Mutating an antibody against a TfoX C-terminal domain-containing protein

Target, from Aliikangiella: MQCSKTPIIQCRNLGPVSAKQLANYGIKTLGELIETGAIEIFVSIAEKSNKQPSFNLLYAMLGAIENKHWTEYKKQKGELALIVESQLELRQLQKKNSCF

Starting antibody Fv: VH: QVQLVQSGAEVKKPGASVKVSCKASGYNFNSYFISWVRQAPGQGIEWMGWILPFFGITNYAQKVQGRVTMTTDRSTSTAYMDLRSLRSDDTAVYYCARAQLIVRDGKLSPYSMNVWGQGTTVTVSS VL: DVVMTQSPLSLPVTLGQPASISCRSSQSVLSSGGNNYLNWFQQRPGQSPRRLIYKASNQASGVPDRFSGSGSGTDFTLKISRVEAEDVGFYYCMQNLQSPYTFGGGTKVEIK

This is the structural model for those sequences.
């Protein structure tokens, strides 16, 4: 049974590299990952780095939340990609409007 | 910061329809489900359904199936619940709530209800 | 449908004393991943519900440490270690493993 205080480095599918990457976005524990949401984190990383991270990271986060191996999420790539793309497009539109 | 603001109270006659709005702010609207529940006066809480905004995918409780339509307007980050053919036993406070997106059993699924709107009182009377 | 049964329905408590609320589901809410899809909500008088506990035992952000959850499968408990005046209101468990998502009937906590 996973606890909300579990450090990211100890979560399923996640290790030292992922832990550092998530920590840069304020995500240090499983509870913070769950409460923020995997897609929200992924989109934030993509936006701030101007480069989309590997979908393996998204799968790893989804699996950590549900205690499942990240490879189980590959079948949802199409749906997940559409959500990610739609949110990135919305953020770009909001940036243009906020310059006003 | 994360906030769901619902439309104001409604008084309706039996047979009419009501459309409750739920405006979201402070988060990525397309990345979360919106669930709708209701609470009759002095009663517990009854789940009505959920919608995933981007795809428009819905799941309705059997009790309201055929009378409810849940929609979203992504440009205004607003969810809507339209309940038709109102009856007196539809009198309740209606809440929207944000649910996180998970993947379970090969499907995009809502998880929990972590942020709630303030509620919209709908009164159905002659 | 998964039926959620709460007890007691009414719980008069003394300030500073512990309180305990039971929730039993008619079917297991434990996922294959080992997560219990059981939530606890607080509804203060005149307010909308607020999440206290998710995954049976995890305290939601901003919730005081005096609230804790336990249990697995079909039997769950919400505990308040030391009741404060602001804890008055209704408490609901909810399962979200299986559609339709279902709530317990509620427990009214009030100060003696």
């Amino acid at each position: 049974m996973q606890c909300s205080k579990t450090p990211i480095i100890q979560c399923r599918n996640l290790g030292p590299v992922s832990a550092k990457q998530l920590a840069n976005y304020g995500i240090k524990t499983l509870g913070e990952l769950i409460e923020t949401g995997a897609i929200e984190i992924f989109v934030s990383i993509a936006e701030k780095s101007n480069k989309q991270p590997s979908f393996n990271l998204l799968y790893a986060m989804l699996g950590a939340i549900e205690n499942k191996h990240w490879t189980e999420y590959k079948k949802q790539k199409g749906e997940l990609a559409l959500i990610v793309e739609s949110q990135l497009e919305l953020r770009q539109l909001q940036k243009k409007n906020s310059c006003f | 910061q994360v906030q769901l603001v619902q439309s104001g109270a409604e008084v309706k006659k039996p047979g009419a329809s009501v459309k409750v709005s739920c405006k979201a702010s402070g988060y990525n609207f397309n990345s979360y489900f919106i669930s709708w529940v209701r609470q009759a006066p002095g009663q517990g809480i009854e789940w009505m359904g959920w919608i995933l905004p981007f795809f428009g995918i819905t799941n309705y409780a059997q009790k309201v199936q055929g009378r409810v339509t849940m929609t979203t307007d992504r440009s205004t980050s607003t969810a809507y619940m339209d309940l038709r053919s109102l009856r007196s036993d539809d009198t309740a406070v209606y809440y929207c709530a944000r649910a996180q997106l998970i993947v379970r059993d090969g499907k995009l699924s809502p998880y929990s209800m972590n942020v709630w709107g303030q509620g919209t009182t709908v009164t159905v009377s002659s | 449908d998964v039926v959620m049964t709460q007890s007691p329905l009414s719980l008069p408590v003394t300030l500073g004393q512990p309180a305990s609320i039971s929730c039993r589901s008619s079917q297991s809410v434990l996922s294959s991943g080992g997560n219990n899809y059981l939530n606890w909500f607080q509804q203060r008088p005149g307010q909308s519900p607020r999440r206290l506990i998710y995954k049976a035992s995890n305290q939601a952000s901003g919730v005081p440490d005096r609230f804790s959850g336990s249990g697995s499968g079909t039997d769950f408990t919400l505990k308040i270690s030391r009741v404060e005046a602001e804890d008055v209101g209704f408490y609901y468990c909810m399962q979200n493993l299986q559609s339709p998502y279902t709530f317990g009937g509620g427990t009214k906590v009030e100060i003696k």

The site is mostly helical. VH covers target Ile39 and the face carrying Glu79, Leu82, Ile83, Ser86 and Gln87, with CDR-H3 reaching Tyr73 and Gln76. VL meets target Ser4, Ile34, Glu35 and the stretch from Ile65 to Lys68. Numbering is sequential along each chain, and residues marked VH or VL are the antibody's. Every structure and binding effect described here is computed, not measured. Each variant is built on the best design so far, called the parent.

Q: VH Phe29 grazes target Gln87, and VL Ser32 hydrogen-bonds to Lys68. Is VH F29H/VL S32W predicted to improve on the parent?

A: No, it is a large step backward. No reliable complex emerges, so neither mutation can be singled out.

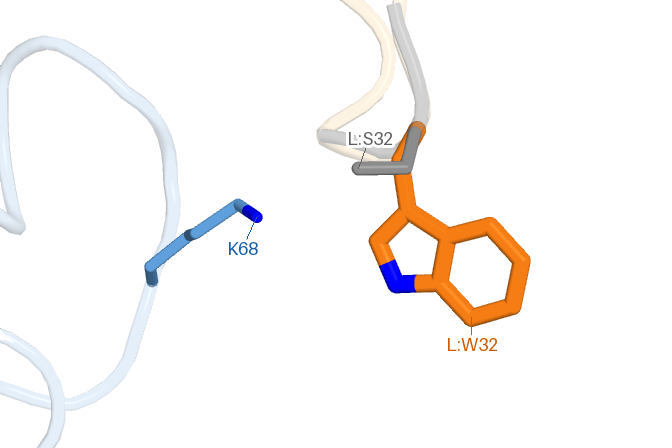
VL S32W beside target Lys68, with the old side chain gray, the new one orange and target residues blue. The close-ups each come from a single predicted structure, whose polar contacts are dashed; the description keeps to bonds found in a majority of the models.

Q: VH Asn30 hydrogen-bonds to target Ser86 and, through its backbone, Gln87; the VL Gly33 backbone bonds to Asn67. True or false: VH N30S/VL G33Q is predicted to bind less well than the parent.

A: True, far less well. VH Ser30 only brushes its partners. VL Gln33 keeps the backbone bond and rests against Asn67 and Lys68, but VL Ser32 loses Lys68. Serine may be too short at VH 30, though either mutation could be responsible.

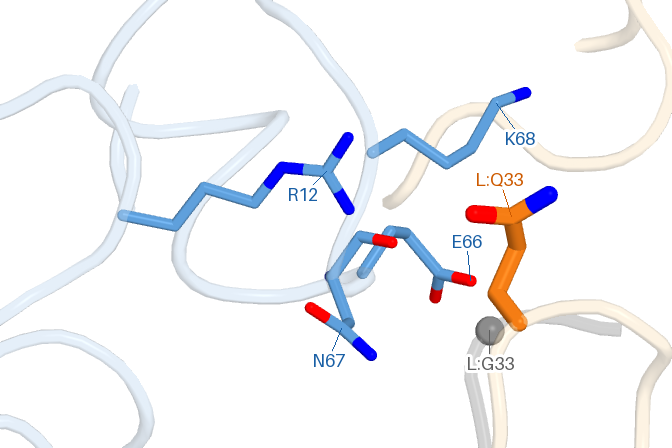
VL G33Q with target Arg12, Glu66, Asn67 and Lys68.

Q: VL Ser32 bonds to target Lys68, and VL Asn35 to the Glu66 backbone. How does VL S32A/N35H change predicted affinity?

A: It probably lowers it sharply. The antibody's placement becomes uncertain, perhaps because two polar contacts in one loop are disturbed together.

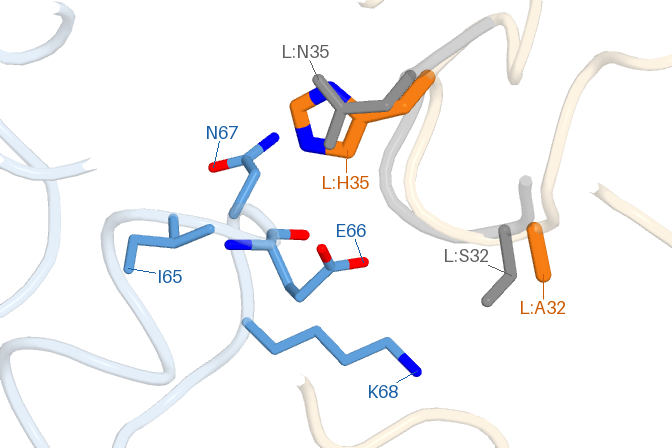
VL S32A/N35H with target Ile65, Glu66, Asn67 and Lys68.

Q: VH Asn28 hydrogen-bonds to target Glu40, Gln87 and Arg91, while VH Val103 lies against Tyr73 and Gln76. Should VH N28Q/V103T be expected to bind worse than the parent?

A: Yes, much worse. There is no dependable structure to inspect. The longer amide might fit poorly, or threonine might be too polar beside the tyrosine ring.

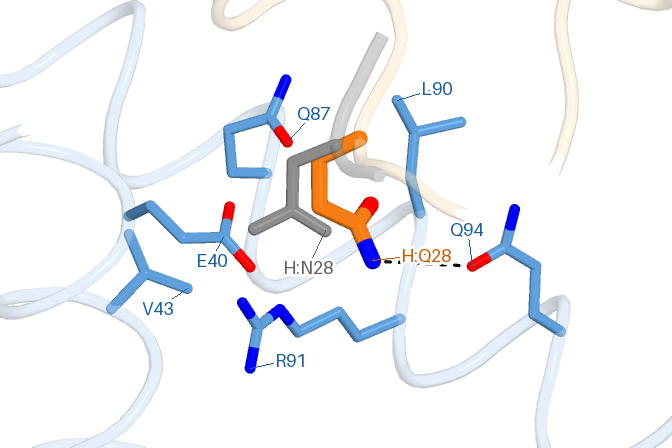
VH N28Q with target Glu40, Gln87, Arg91 and their neighbors.

Q: VH Asn28 has those same three partners, and VH Gln100 bonds to the target's Ile34 backbone. Does VH N28E/Q100M leave predicted binding intact?

A: No, it impairs it. VH Glu28 gains a salt bridge to Arg91 but puts negative charge near Glu40. VH Met100 leans on Ile34 and Glu35 without the hydrogen bond. Repulsion and the missing bond are both plausible costs.

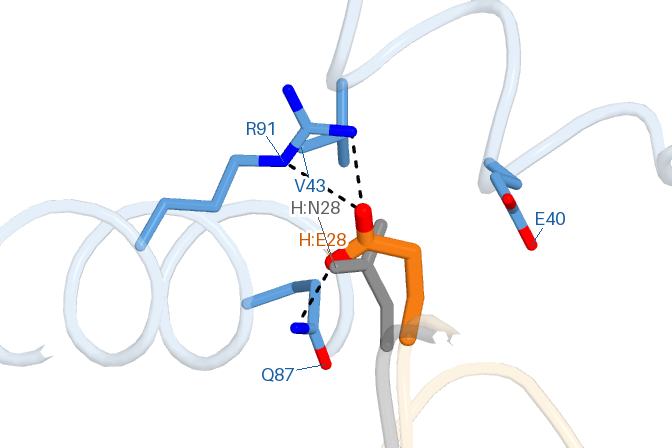
VH N28E with target Glu40, Val43, Gln87 and Arg91.

Q: VH Asn30 bonds to target Ser86 and Gln87. Is VH N30E predicted to be an improvement?

A: Yes, and it becomes the parent. VH Glu30 keeps only the Ser86 bond, and VH Asn28 lets go of Glu40 and Arg91. However, new packing appears between VH Ser31 and Gln87, VH Phe54 and Ile83, and VH Tyr111 and Ile34. A carboxylate is a good partner for a serine hydroxyl, but the mixed changes leave the cause unclear.

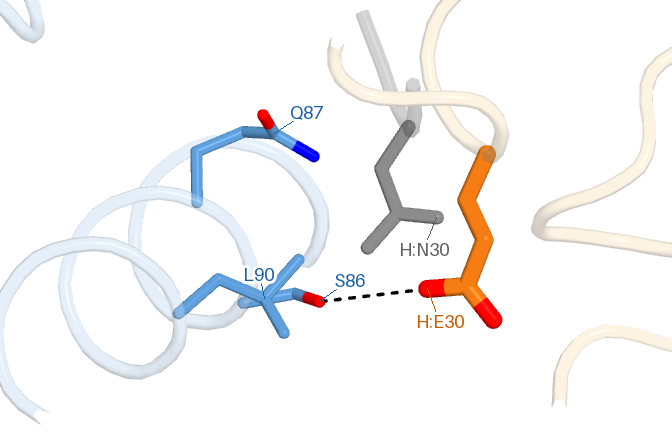
VH N30E with target Ser86, Gln87 and Leu90.

Q: VH Gln100 now bonds to the target backbone at both Ile34 and Glu35, and the VL Gly33 backbone holds Asn67. True or false: VH Q100D/VL G33Y weakens predicted binding.

A: True, greatly. The complex cannot be modelled with confidence. Aspartate cannot donate hydrogen bonds to backbone carbonyls, and tyrosine may crowd the VL loop.

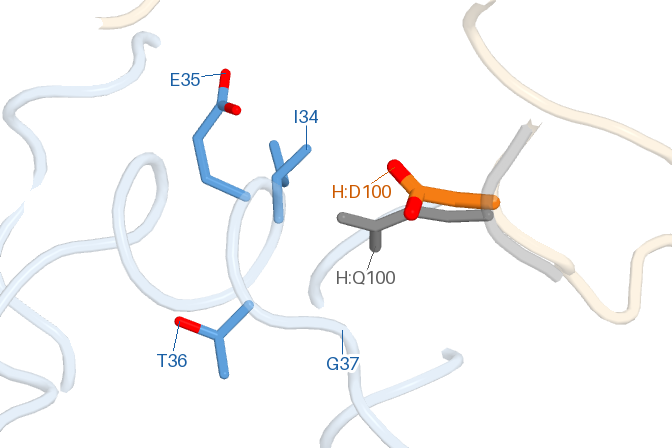
VH Q100D, overlaid on the parent's pose, with target Ile34, Glu35, Thr36 and Gly37.

Q: VH Arg104 skims target Glu66, and VL framework residue Tyr54 sits against Ile34. What does VH R104G/VL Y54R do to predicted affinity?

A: It probably lowers it a great deal. No clear binding mode remains. Glycine may loosen CDR-H3, or the isoleucine may miss its aromatic partner.

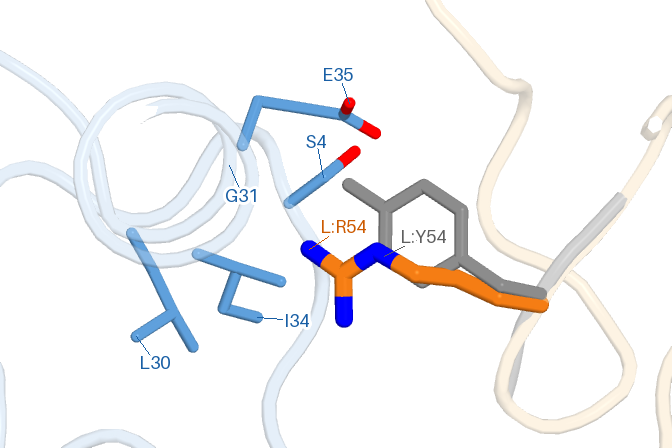
VL Y54R, overlaid on the parent's pose, near target Ser4, Ile34 and Glu35.

Q: VH Gln100 holds the target backbone at Ile34 and Glu35, and VL Gly33 bonds to Asn67. Is VH Q100K/VL G33V expected to bind worse than the parent?

A: Yes, far worse. VH Lys100 trades both bonds for contact with Thr36. VL Val33 keeps its backbone bond and touches Asn67 and Lys68, while VL Ser32 loses Lys68 and VL Lys55 loses Ile34. New bonds from CDR-H1 to Ser86 and Glu40 apparently do not compensate.

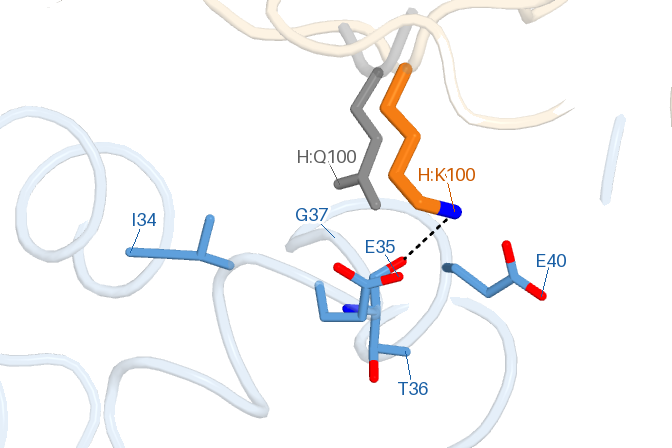
VH Q100K with target Ile34, Glu35, Thr36, Gly37 and Glu40.

Q: Besides the VH Gln100 bonds to target Ile34 and Glu35, the VH Gly106 backbone bonds to Gln76. Does VH Q100N/G106D preserve predicted binding?

A: Yes, and it improves it, so both mutations carry forward. VH Asn100 keeps both bonds with a shorter amide. VH Asp106 retains Gln76 and adds a salt bridge to Lys75, and VH Val103 reaches Leu62. The charge pair is a likely contributor, though neither mutation is tested alone.

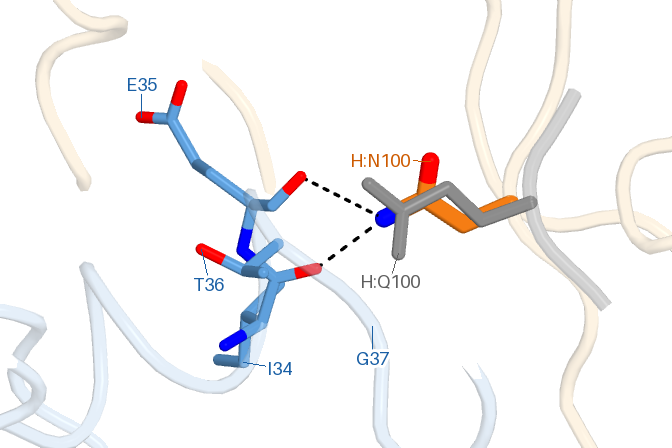
VH Q100N with target Ile34, Glu35, Thr36 and Gly37.

Q: VH Ile102 rests against target Glu66, and VL Ser32 bonds to Lys68. Is VH I102V/VL S32T a predicted improvement?

A: No, it is roughly equal, and the parent stays. Both contacts survive, presumably because valine is still branched and nonpolar and threonine still offers a hydroxyl.

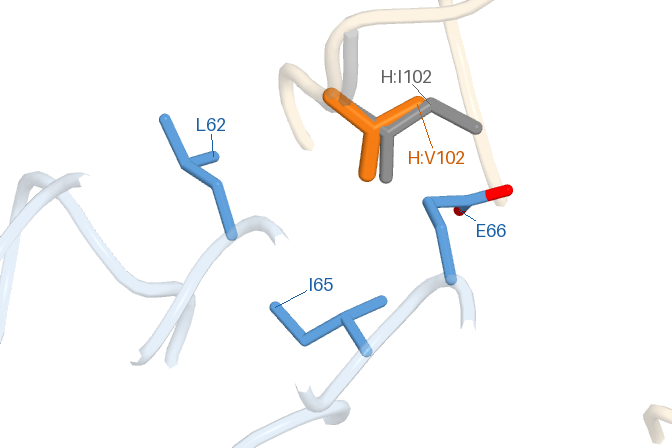
VH I102V with target Leu62, Ile65 and Glu66.

Q: VL Gly33 meets target Asn67 through its backbone. True or false: VL G33E is predicted to bind less well than the parent.

A: False; it binds about as well in the model, and is not kept. VL Glu33 retains the bond and lies along Asn67 and Lys68, while VL Ser32 loses Lys68 and VH Val103 loses Leu62. Glycine therefore seems dispensable here, as does that Lys68 bond.

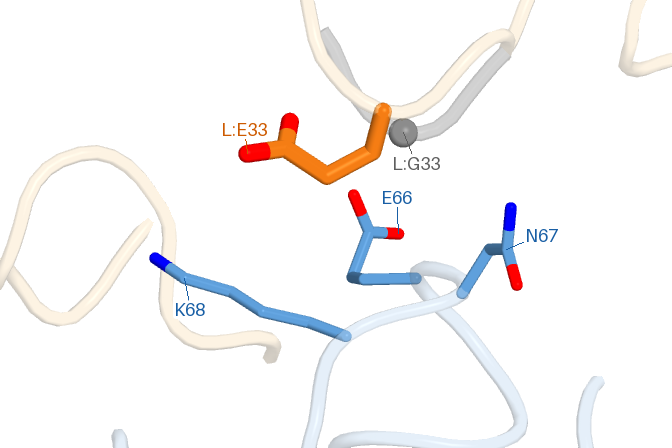
VL G33E with target Glu66, Asn67 and Lys68.

Q: VH Tyr111 contacts target Ile34, and VL Asn35 bonds to the Glu66 backbone. How does VH Y111W/VL N35S affect predicted affinity?

A: It probably lowers it. VH Trp111 still meets Ile34, but VL Ser35 has no stable partner, perhaps being too short. VH Asn100 and VL Ser61 also lose their bonds to Glu35, which could reflect either mutation.

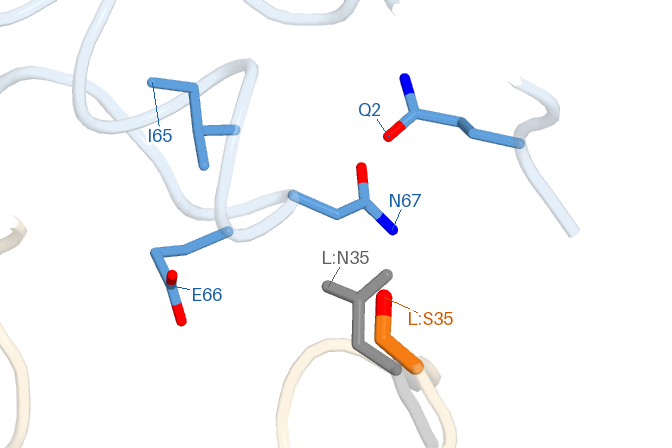
VL N35S with target Gln2, Ile65, Glu66 and Asn67.

Q: VH Asn114 makes only slight contact with target Glu35. Should VH N114I be expected to bind worse than the parent?

A: Yes, worse. VH Ile114 is just as peripheral. VH Arg104 gains a salt bridge to Glu66, while the Leu62 and Lys68 contacts lapse. Those same losses are tolerated with VL G33E, so the contacts do not explain the drop.

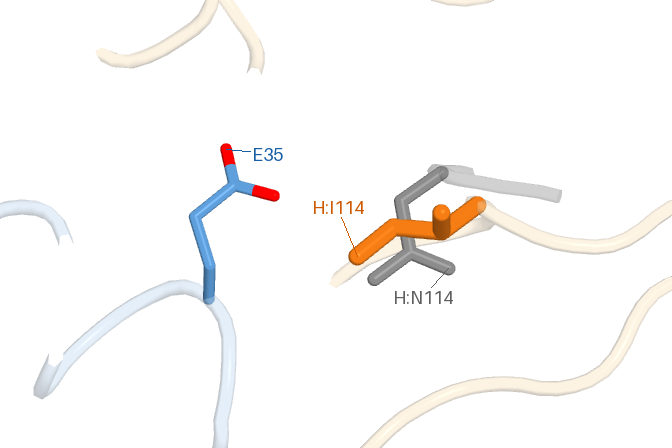
VH N114I beside target Glu35.

Q: VH Arg104 lightly touches target Glu66, and VL Tyr54 covers Ile34. Does VH R104P/VL Y54F leave predicted binding intact?

A: No, it impairs it severely, with no trustworthy docking. Proline may distort CDR-H3, or the tyrosine hydroxyl may matter. These positions change only together, so their roles cannot be separated.

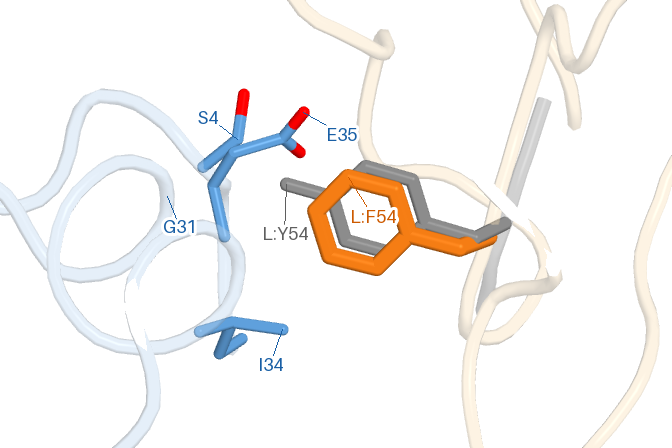
VL Y54F with target Ser4, Gly31, Ile34 and Glu35.

Q: VH Tyr111 lies against target Ile34, and VH Asn114 grazes Glu35. Is VH Y111K/N114L predicted to improve on the parent?

A: No, it is a major step backward, and the arrangement of the complex is unresolved. The result fits a dislike of branched nonpolar side chains at VH 114, though putting lysine beside Ile34 may also hurt.

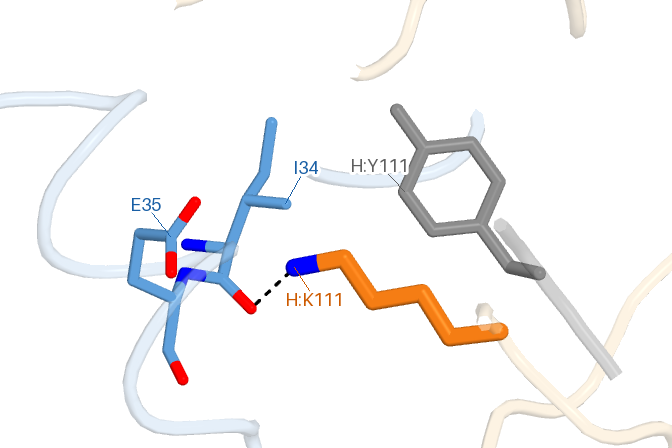
VH Y111K with target Ile34 and Glu35.

Q: VH Lys107 just reaches target Gln76, and VL Gln59 just reaches Glu35. True or false: VH K107V/VL Q59L reduces predicted binding.

A: False; it is about the same, and the parent stays. VH Val107 has no lasting contact, and VL Leu59 only skims Ser4 and Glu35. Both positions probably lie too far out to matter much.

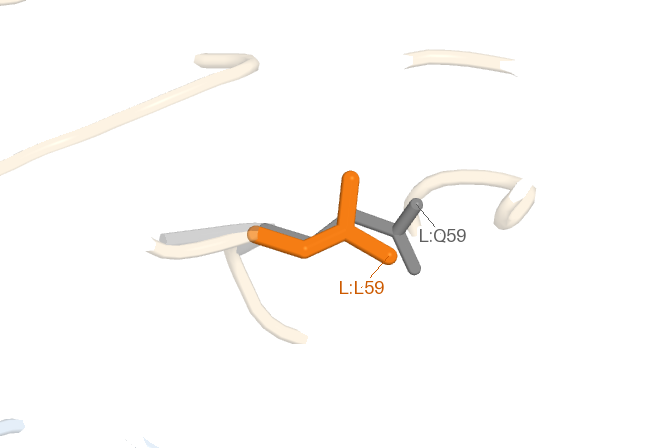
VL Q59L, with no target residue close enough to be drawn.

Q: VH Ser31 now only brushes target Ile39, Ile83 and Gln87, and VL Ala60 brushes Glu35. How does VH S31I/VL A60S change predicted affinity?

A: It probably raises it, and both mutations are kept. VH Ile31 fits against Ile39, Glu40 and Gln87, while VL Ser60 stays marginal. VL Asn58 gains a bond to Ser4, and VH Tyr111 leaves Ile34. Fuller packing at VH 31 is the likelier cause, although it is not isolated.

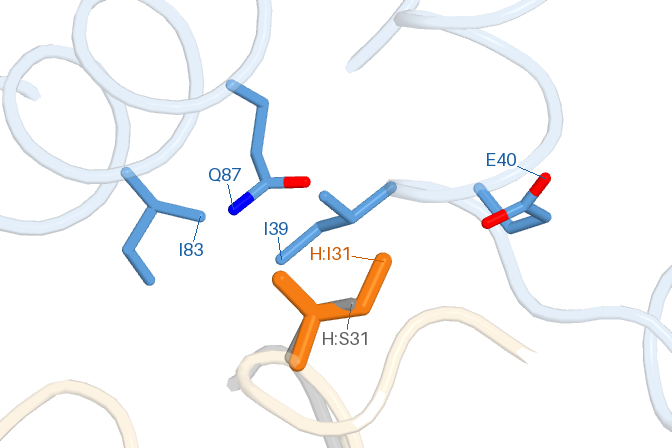
VH S31I with target Ile39, Glu40, Ile83 and Gln87.

This variant, carrying VH N30E/S31I/Q100N/G106D and VL A60S, is the best overall. Its interface is confidently modelled, and it is predicted to bind far better than the starting design.

Final antibody Fv: VH: QVQLVQSGAEVKKPGASVKVSCKASGYNFEIYFISWVRQAPGQGIEWMGWILPFFGITNYAQKVQGRVTMTTDRSTSTAYMDLRSLRSDDTAVYYCARANLIVRDDKLSPYSMNVWGQGTTVTVSS VL: DVVMTQSPLSLPVTLGQPASISCRSSQSVLSSGGNNYLNWFQQRPGQSPRRLIYKASNQSSGVPDRFSGSGSGTDFTLKISRVEAEDVGFYYCMQNLQSPYTFGGGTKVEIK

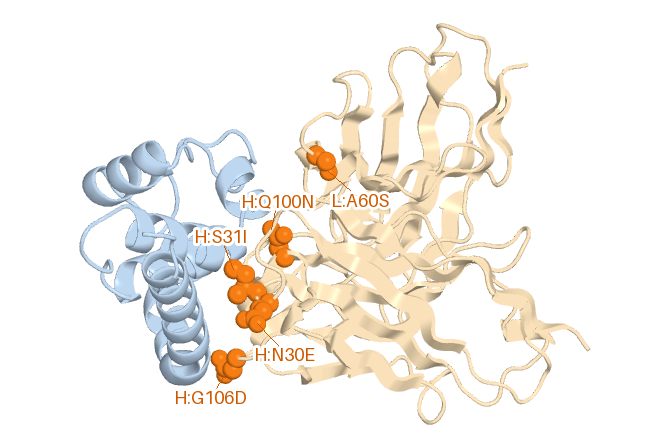
The whole final complex, with the target pale blue, the antibody pale orange and side chains that differ from the start as orange spheres.

The predictions favor nonpolar side chains over the target's helices: isoleucine at VH 31 and leucine at VH 101 against Ile39, valine at VH 103 against Leu62 and Tyr73, and the unchanged VH Phe54 and Phe55 over Leu82 and Ile83. Around these they favor matched polar groups: asparagine at VH 28 and glutamate at VH 30, both finally bonded to Gln87, an amide at VH 100 for the backbone of Ile34 and Glu35, and aspartate at VH 106 opposite Lys75.

In VL, the favored designs keep serine or threonine at 32 near Lys68, Asn35 and Tyr37 for Glu66, Arg51 for Glu35, Tyr54 and Lys55 against Ile34, and Asn58 for Ser4.

The clearest thing to avoid is isoleucine at VH 114. With less certainty, since the evidence comes from paired mutations, the predictions also disfavor an acid at VH 28 beside Glu40, losing the amide at VH 100, and replacing VL Asn35, VL Tyr54 or VH Arg104.